# An antibody Fv against an anti-sigma factor antagonist

The binder covers a patch of β-strands and neighbouring loops on an anti-sigma factor antagonist, bordered by a helix. This surface mixes aliphatic side chains with charged residues and exposed backbone groups.

Target sequence: MHVAQHGQVCLITVRGEMDYDDAEAFQAAWDAADRAALPTTAVDLTQVTFGDSMLLGALLNARRRHEADGRDLILVGPLQPAVTRLLAVTGMHDYFTIADTGPAPIS

Starting Fv: VH: QITLKESGPTLVKPTQTLTLTCTFSGFSLSTEAVWISWIRQPPGKALEWLASILEDVIKSNNPSLKSRLTVTKDTSKNQVVLTMTNMDPVDTATYYCARNGPGFRNPLLIDVWGQGTLVTVSS VL: DIQMTQSPSSLSTSVGDRVTITCRASQGISNNLAWYQQKPGKAPKLLIYAASSLQSGVASRFSGSGSGTDFTFTISSLQPEDVATYFCQQYNRLPLTFGQGTKLEIK

Modelled complex:
Amino acid sequence: MHVAQHGQVCLITVRGEMDYDDAEAFQAAWDAADRAALPTTAVDLTQVTFGDSMLLGALLNARRRHEADGRDLILVGPLQPAVTRLLAVTGMHDYFTIADTGPAPIS
Amino acid sequence: QITLKESGPTLVKPTQTLTLTCTFSGFSLSTEAVWISWIRQPPGKALEWLASILEDVIKSNNPSLKSRLTVTKDTSKNQVVLTMTNMDPVDTATYYCARNGPGFRNPLLIDVWGQGTLVTVSS
Amino acid sequence: DIQMTQSPSSLSTSVGDRVTITCRASQGISNNLAWYQQKPGKAPKLLIYAASSLQSGVASRFSGSGSGTDFTFTISSLQPEDVATYFCQQYNRLPLTFGQGTKLEIK
């Protein structure tokens, strides 16, 4: 899990399978975003291949933190099918701002 | 007072590359995290979203046009640039740039539009 | 992509009449729905955001309602200056998508 600043955006990049073992890493990332105090945090989920209720809880926690501080939170997609399904079956897909970057910008 | 102004050629030939520049006044790209969008409207037709950029690493192109579109941000000039390759007469439209307003709960709400520039593609 | 279906495509009515335009999203967008007015040769003007919030400087005869997938735009008493094309736009996620528009005319 990587945290970097790009202009006025705090970019958090997440990769691989996310489960309960990753909860502390998410908390550390959210704490880093809070300390940076930038107006927007972007969570890049494009390389997340699996997530469970811990991933959803971490994202909802991030959403609560950003609402409290008046900062914006976006999720960077496209989301992989497992993550899309997680949001869809829980009814949470429309609670997040999702920005699909597509595959072209990778180069 | 926030303003956006589109500039670039008003007439291009088929197969040429269109480059449009959106220049901002009343706010600074170097100090604000705002989405900038490009949207076009063919004469008498619906609006079509082309691309949006928050940062050079966080941007999105319309999937039906994505290989033709490049959007970049030049904070030193307070500009966003759209490049569209292989222009065709069906791409004749008014092209708008637009800003998403700060202070709204969802940062993708567009609050300010440019006046638009008509680009005609013909031989 | 979220498809926005707007109805009717055109409407001709009298000054003083109540006008109702509907918009349906193919997926849930919560309240992330805007209504725009566009007069010929002009950029769109934002009237309603967050489905029901009136933009500053917009006349109170304009209103919006709805959440989730079904949205309604209303002009309580049509005025001559309201002749325009009206359309909805979702801003819940990229790609941004627009309704095809409703051309409003006065008899």

Every structure and effect on binding described here is computed by a structure prediction model, not measured. Residues are numbered sequentially along each chain, without an antibody numbering scheme, and binder residues are labelled heavy or light.

## Heavy CDR3 and the region around target Asp72

The first candidate carries heavy Pro107Gln, replacing a proline that rests against target Asp72. Predicted binding is improved, and the substitution is kept.

Glutamine contacts target Asp72, Ile74 and Thr97, and hydrogen-bonds to Thr97 and the backbone of Leu73. Nearby, heavy Phe104 meets target Glu67, while heavy Arg105 trades its salt bridge with that glutamate for hydrogen bonds to the backbone of target Asp94 and Tyr95. The gain probably comes from a flexible amide reaching polar groups that proline's ring cannot bond to.

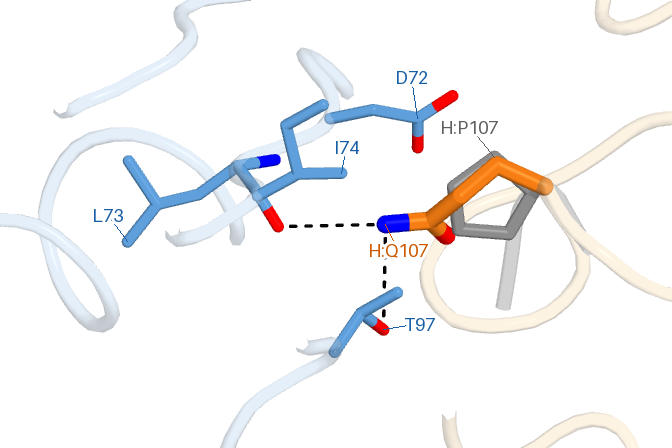
Heavy Pro107Gln, with the old side chain in gray, the new one in orange, and target Asp72, Leu73, Ile74 and Thr97 in blue. Each close-up shows one of several predicted models, with close polar atoms joined by dashes; a bond that most other predictions lack is treated as absent in the text.

Heavy Gln107Tyr exchanges that glutamine, with its bonds to target Leu73 and Thr97, for an aromatic residue. The candidate underperforms the best design so far in silico, so glutamine stays. Tyrosine cannot be placed reliably in the model; its rigid ring may be unable to reproduce the amide's hydrogen bonds.

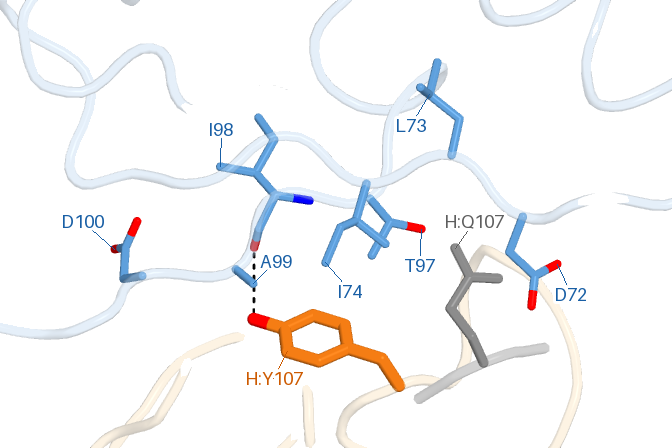
Heavy Gln107Tyr beside target Asp72 to Ile74 and Thr97 to Asp100.

Heavy Gly103Lys adds a long, positive side chain where glycine only grazes target Asp72. Predicted binding is reduced, and glycine is retained. Despite the nearby acid, lysine finds no lasting partner, and heavy Arg105 loses its bonds to the target backbone. The loop may depend on glycine's conformational freedom.

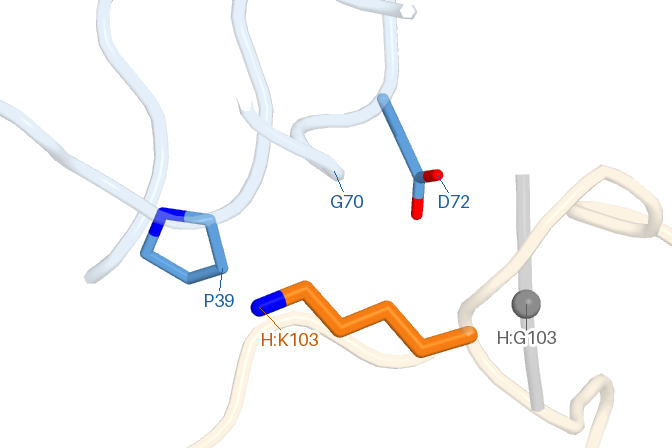
Heavy Gly103Lys with target Pro39, Gly70 and Asp72.

## Light CDR3 along the target backbone

Light Leu94Val shortens a residue that lies against target Ala99 and shares a backbone-to-backbone hydrogen bond with Ile98. Predicted binding is greatly reduced, so leucine stays. The model gives no dependable arrangement for valine. A shorter, purely nonpolar side chain may give up packing while offering nothing in return.

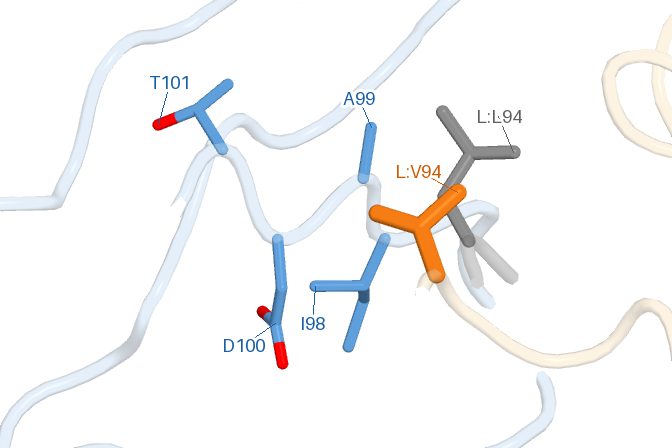
Light Leu94Val with target Ile98, Ala99, Asp100 and Thr101.

In light Asn92His, the outgoing asparagine touches target Asp94 and hydrogen-bonds to its backbone. This candidate underperforms in silico and is set aside. Histidine still touches target Asp94 but bonds to its side chain instead, while heavy Arg105 loses its hold on target Asp94 and Tyr95. The original backbone bond may suit this site better.

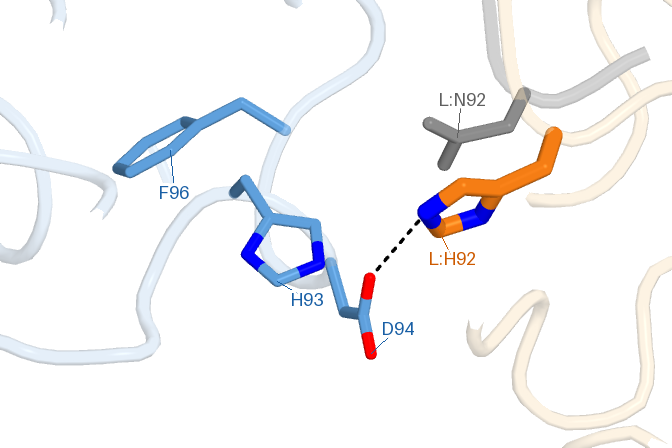
Light Asn92His near target His93, Asp94 and Phe96.

## Heavy CDR1 and CDR2 at the target's N-terminal strands

Heavy Val57Asp puts a negative charge where valine sits against target His6. Predicted binding is sharply reduced, and valine remains. The aspartate's position is uncertain, but partly burying a carboxylate would be expected to cost favourable interactions with water.

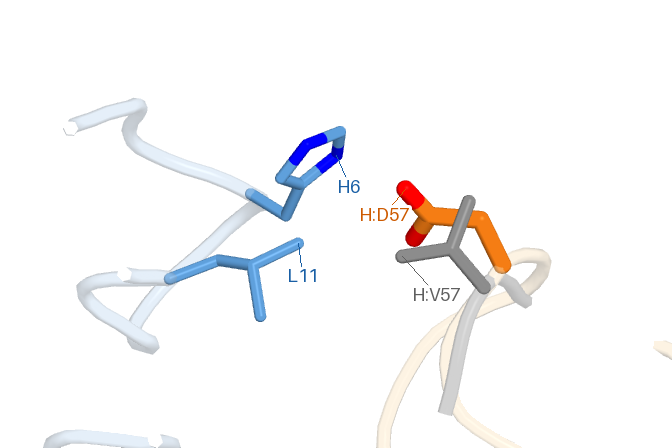
Heavy Val57Asp, laid onto the earlier design's pose, with target His6 and Leu11.

Heavy Val57His replaces the same contact with target His6 using an imidazole ring. It underperforms by a wide margin in silico and is discarded, again without a trustworthy pose. Two quite different polar replacements both fare poorly, which suggests a preference for a compact hydrophobic side chain.

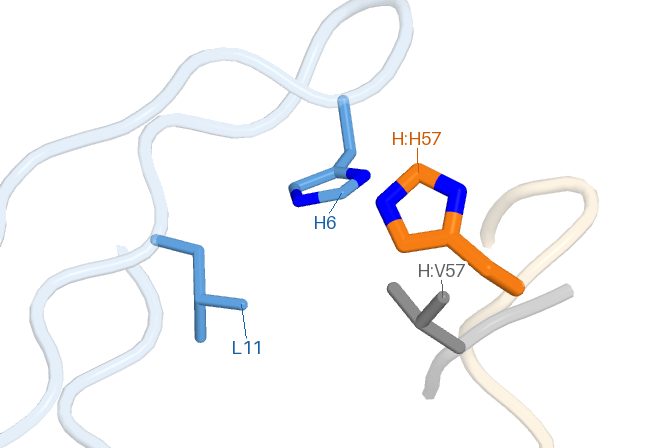
Heavy Val57His, superimposed on the earlier design's pose, beside target His6 and Leu11.

Heavy Ser30Ala removes the hydroxyl from a serine in marginal contact with target Gln8. Predicted binding is essentially unchanged, so serine stays. Alanine is just as peripheral. Heavy Arg105 loses its bonds to target Asp94 and Tyr95 here too, so their loss alone is a weak explanation for the earlier setbacks.

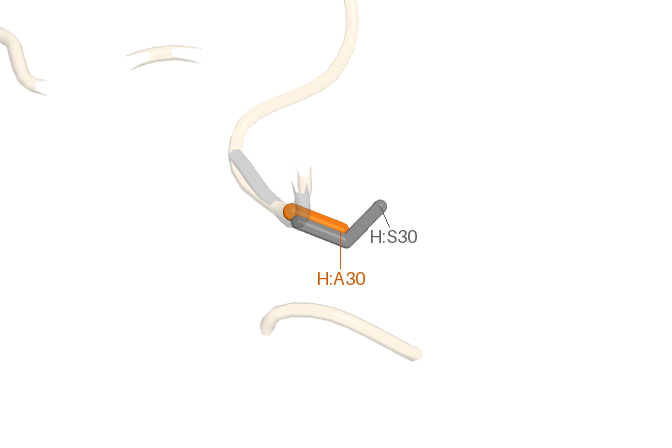
Heavy Ser30Ala, with no target residue close enough to be drawn.

Heavy Ala33Val enlarges a side chain tucked against target Gln8 and Pro39. The result is reduced predicted binding, and alanine is retained. Valine has no well-defined placement, so crowding by its extra methyl groups is only a plausible explanation.

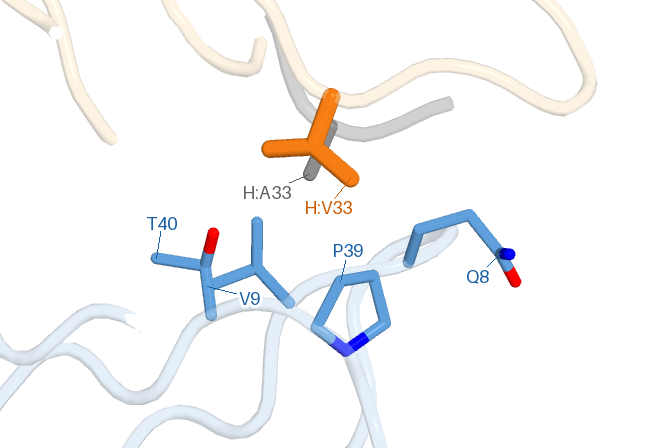
Heavy Ala33Val with target Gln8, Val9, Pro39 and Thr40.

Heavy Ala33Thr brings a hydroxyl to the same site beside target Gln8 and Pro39. It also underperforms in silico and is dropped. Threonine keeps the contact with target Gln8 but not Pro39, and heavy Glu55 parts from target His6. Valine and threonine both branch at the β-carbon, so their shared bulk seems more important here than their differing polarity.

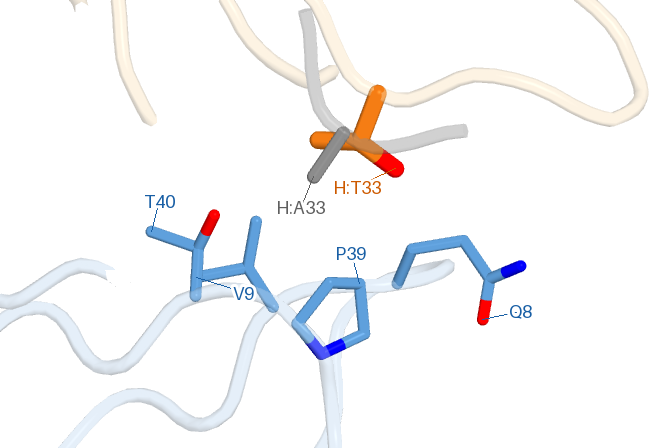
Heavy Ala33Thr facing target Gln8, Val9, Pro39 and Thr40.

Heavy Ser30Ile places a larger hydrophobic group where serine brushes target Gln8. Predicted binding holds about level, and the substitution is not adopted. Isoleucine hardly reaches the target either, consistent with a position too far out on the rim for its side chain to matter much.

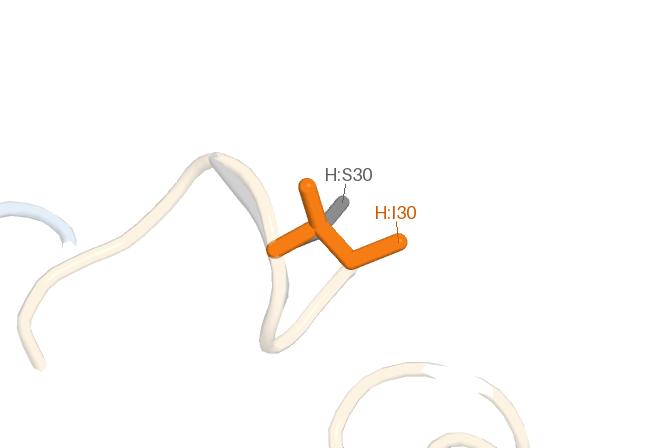
Heavy Ser30Ile, with no target residue within drawing range.

Heavy Glu55Gly deletes a side chain that leans on target His6 and Val9. The candidate outperforms in silico and becomes the best design so far, carrying heavy Gln107 with it.

Glycine makes no persistent target contact. Heavy Arg105 regains its salt bridge with target Glu67 while releasing Asp94 and Tyr95. These contacts do not clearly explain the gain. Removing a charge from beside a hydrophobic residue may help, as may letting the loop relax.

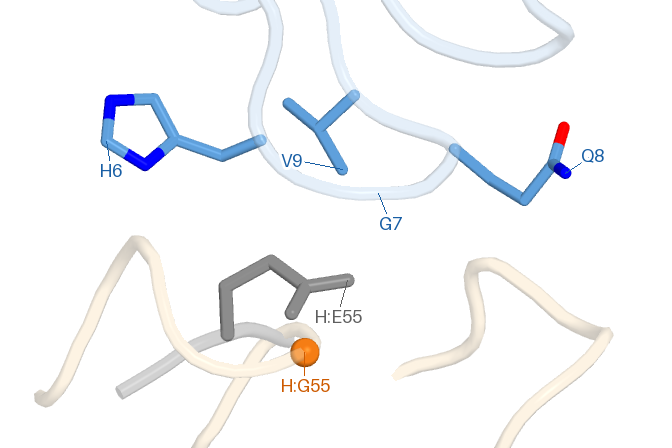
Heavy Glu55Gly with target His6, Gly7, Gln8 and Val9.

## Both chains at the target's C-terminal segment

Light Asn92Gln lengthens, by one methylene, the side chain bonded to the backbone of target Asp94. Predicted binding is strongly reduced, so asparagine stays.

Glutamine touches target Asp94 and bonds to the backbone of both Asp94 and Phe96. Elsewhere, heavy Phe104 leaves target Glu67 and heavy Arg105 meets target Gly70. The local contacts do not account for the loss, though accommodating a longer side chain might shift the Fv unfavourably.

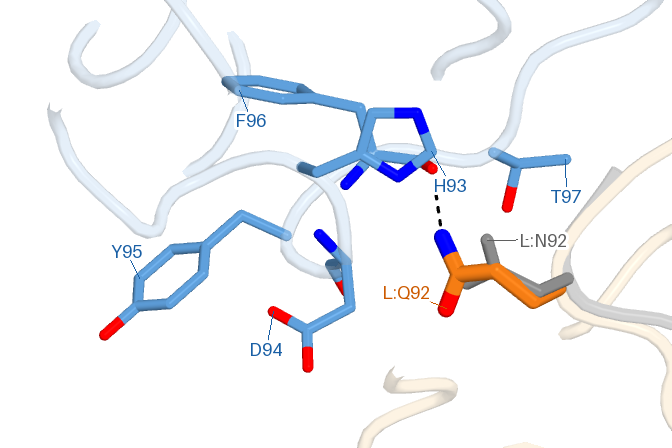
Light Asn92Gln alongside target His93 to Thr97.

Light Asn92Gly removes the amide that bonds to target Asp94 altogether. This candidate heavily underperforms in silico and is not kept. Its pose is unresolved. Taken with histidine and glutamine, it suggests that the site needs both asparagine's hydrogen bonding and its particular reach.

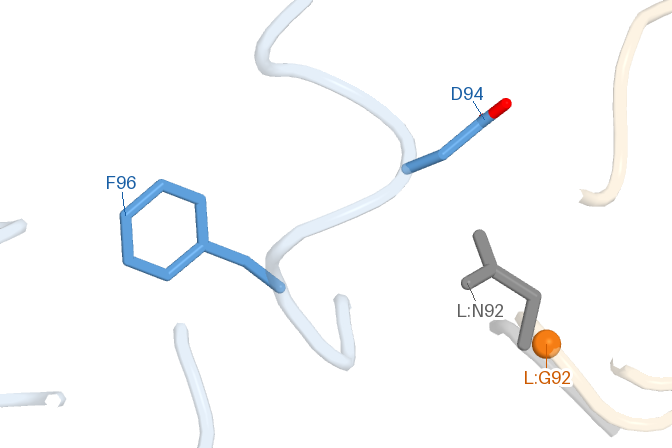
Light Asn92Gly with target Asp94 and Phe96.

Heavy Lys59Leu swaps a charged residue that only skims target Thr101 for a hydrophobic one. Predicted binding is greatly reduced, and lysine remains. Leucine cannot be positioned with confidence, and so faint an original contact does not explain the effect. Lysine might support the loop or complement the acidic target from a distance.

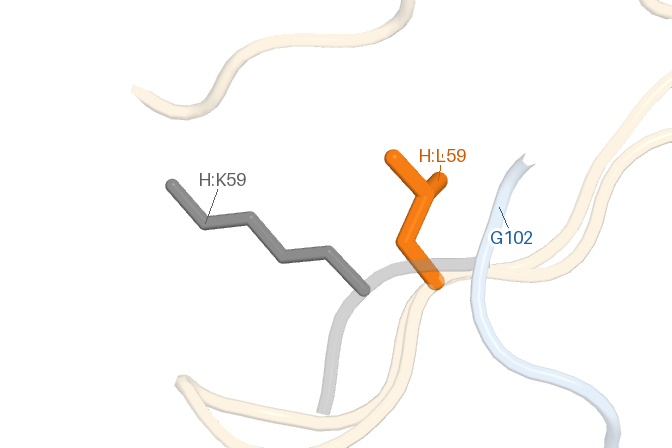
Heavy Lys59Leu near target Gly102.

Light Leu94Thr introduces a small polar side chain where leucine contacts target Ala99 and pairs with the backbone of Ile98. Predicted binding is greatly improved, and this substitution joins the two already kept.

Threonine preserves both interactions and adds a hydrogen bond to the backbone of target Asp100. The backbones of heavy Lys59 and Arg105 gain bonds to target Thr101 and Asp72, respectively, although heavy Phe104 and Gln107 lose their packing with target Glu67 and Thr97. Valine has nearly the same shape yet fares far worse than leucine, which points to the hydroxyl as the likely cause. The comparison is imperfect because the valine candidate lacks heavy Gly55.

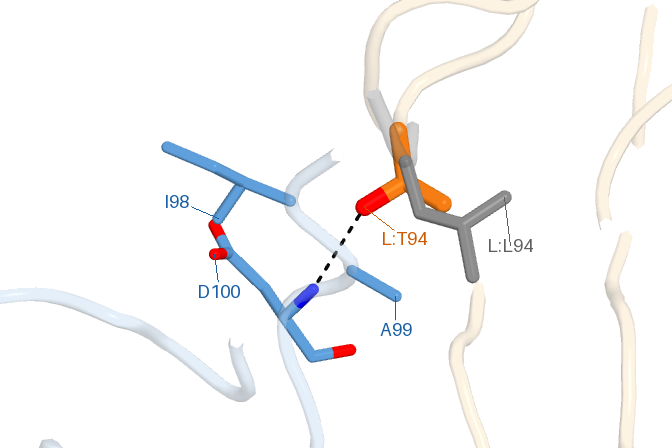
Light Leu94Thr with target Ile98, Ala99 and Asp100.

Light Ile29His changes a residue at the very edge of contact with target Asp94. It underperforms the best design so far in silico, so isoleucine stays. Histidine engages the target no more closely, and light Asn92 loses its bond to the backbone of target Asp94. Isoleucine may help hold the neighbouring light-chain loops in place.

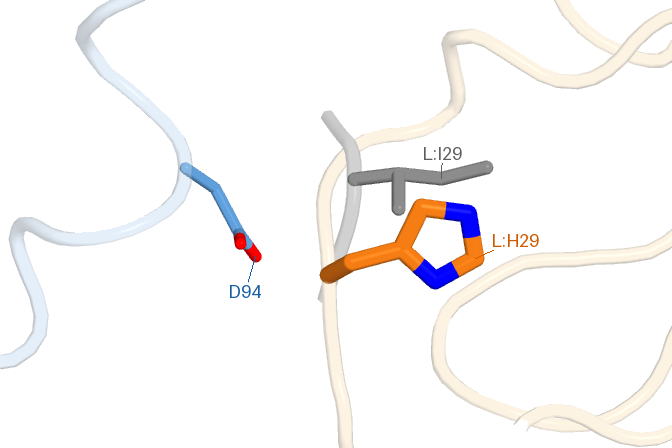
Light Ile29His beside target Asp94.

## The whole interface

The best design overall is heavy Pro107Gln + heavy Glu55Gly + light Leu94Thr. It far outperforms the starting Fv in silico, and its interface is modelled with confidence.

Final Fv: VH: QITLKESGPTLVKPTQTLTLTCTFSGFSLSTEAVWISWIRQPPGKALEWLASILGDVIKSNNPSLKSRLTVTKDTSKNQVVLTMTNMDPVDTATYYCARNGPGFRNQLLIDVWGQGTLVTVSS VL: DIQMTQSPSSLSTSVGDRVTITCRASQGISNNLAWYQQKPGKAPKLLIYAASSLQSGVASRFSGSGSGTDFTFTISSLQPEDVATYFCQQYNRTPLTFGQGTKLEIK

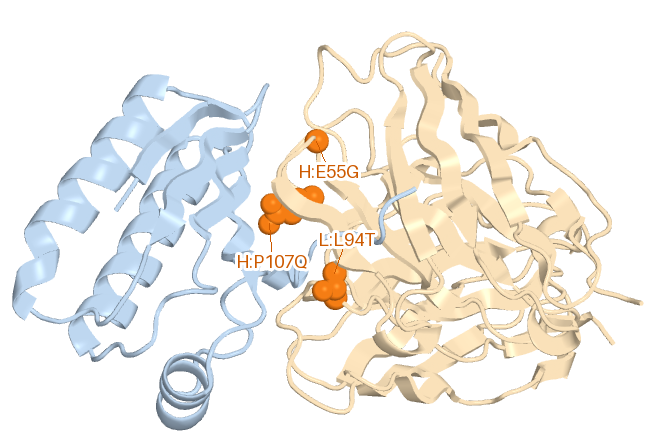
The final complex, with the target in pale blue, the binder in pale orange, and side chains that differ from the start as orange spheres.

The predictions favor precisely sized polar side chains that reach the target's backbone: glutamine at heavy 107 for target Leu73, asparagine at light 92 for target Asp94, and threonine at light 94 for target Asp100. Alongside these, heavy Trp35, Leu54, Ile58 and Leu108 cover the hydrophobic surface of target Val9, Ile74, Val76 and Ala99, although no candidate tests their contributions.

Near the target's N-terminal strands, the predictions favor a compact hydrophobic valine at heavy 57, a small alanine at heavy 33, and glycine over glutamate at heavy 55. Heavy 30 tolerates both replacements tried, whereas heavy Gly103, heavy Lys59 and light Ile29 are preferred to theirs, so sparse contact does not make a position free to change. The modelled outcomes argue against tyrosine at heavy 107, branched side chains at heavy 33, polar or charged ones at heavy 57, valine at light 94, and enlarging or removing the side chain at light 92.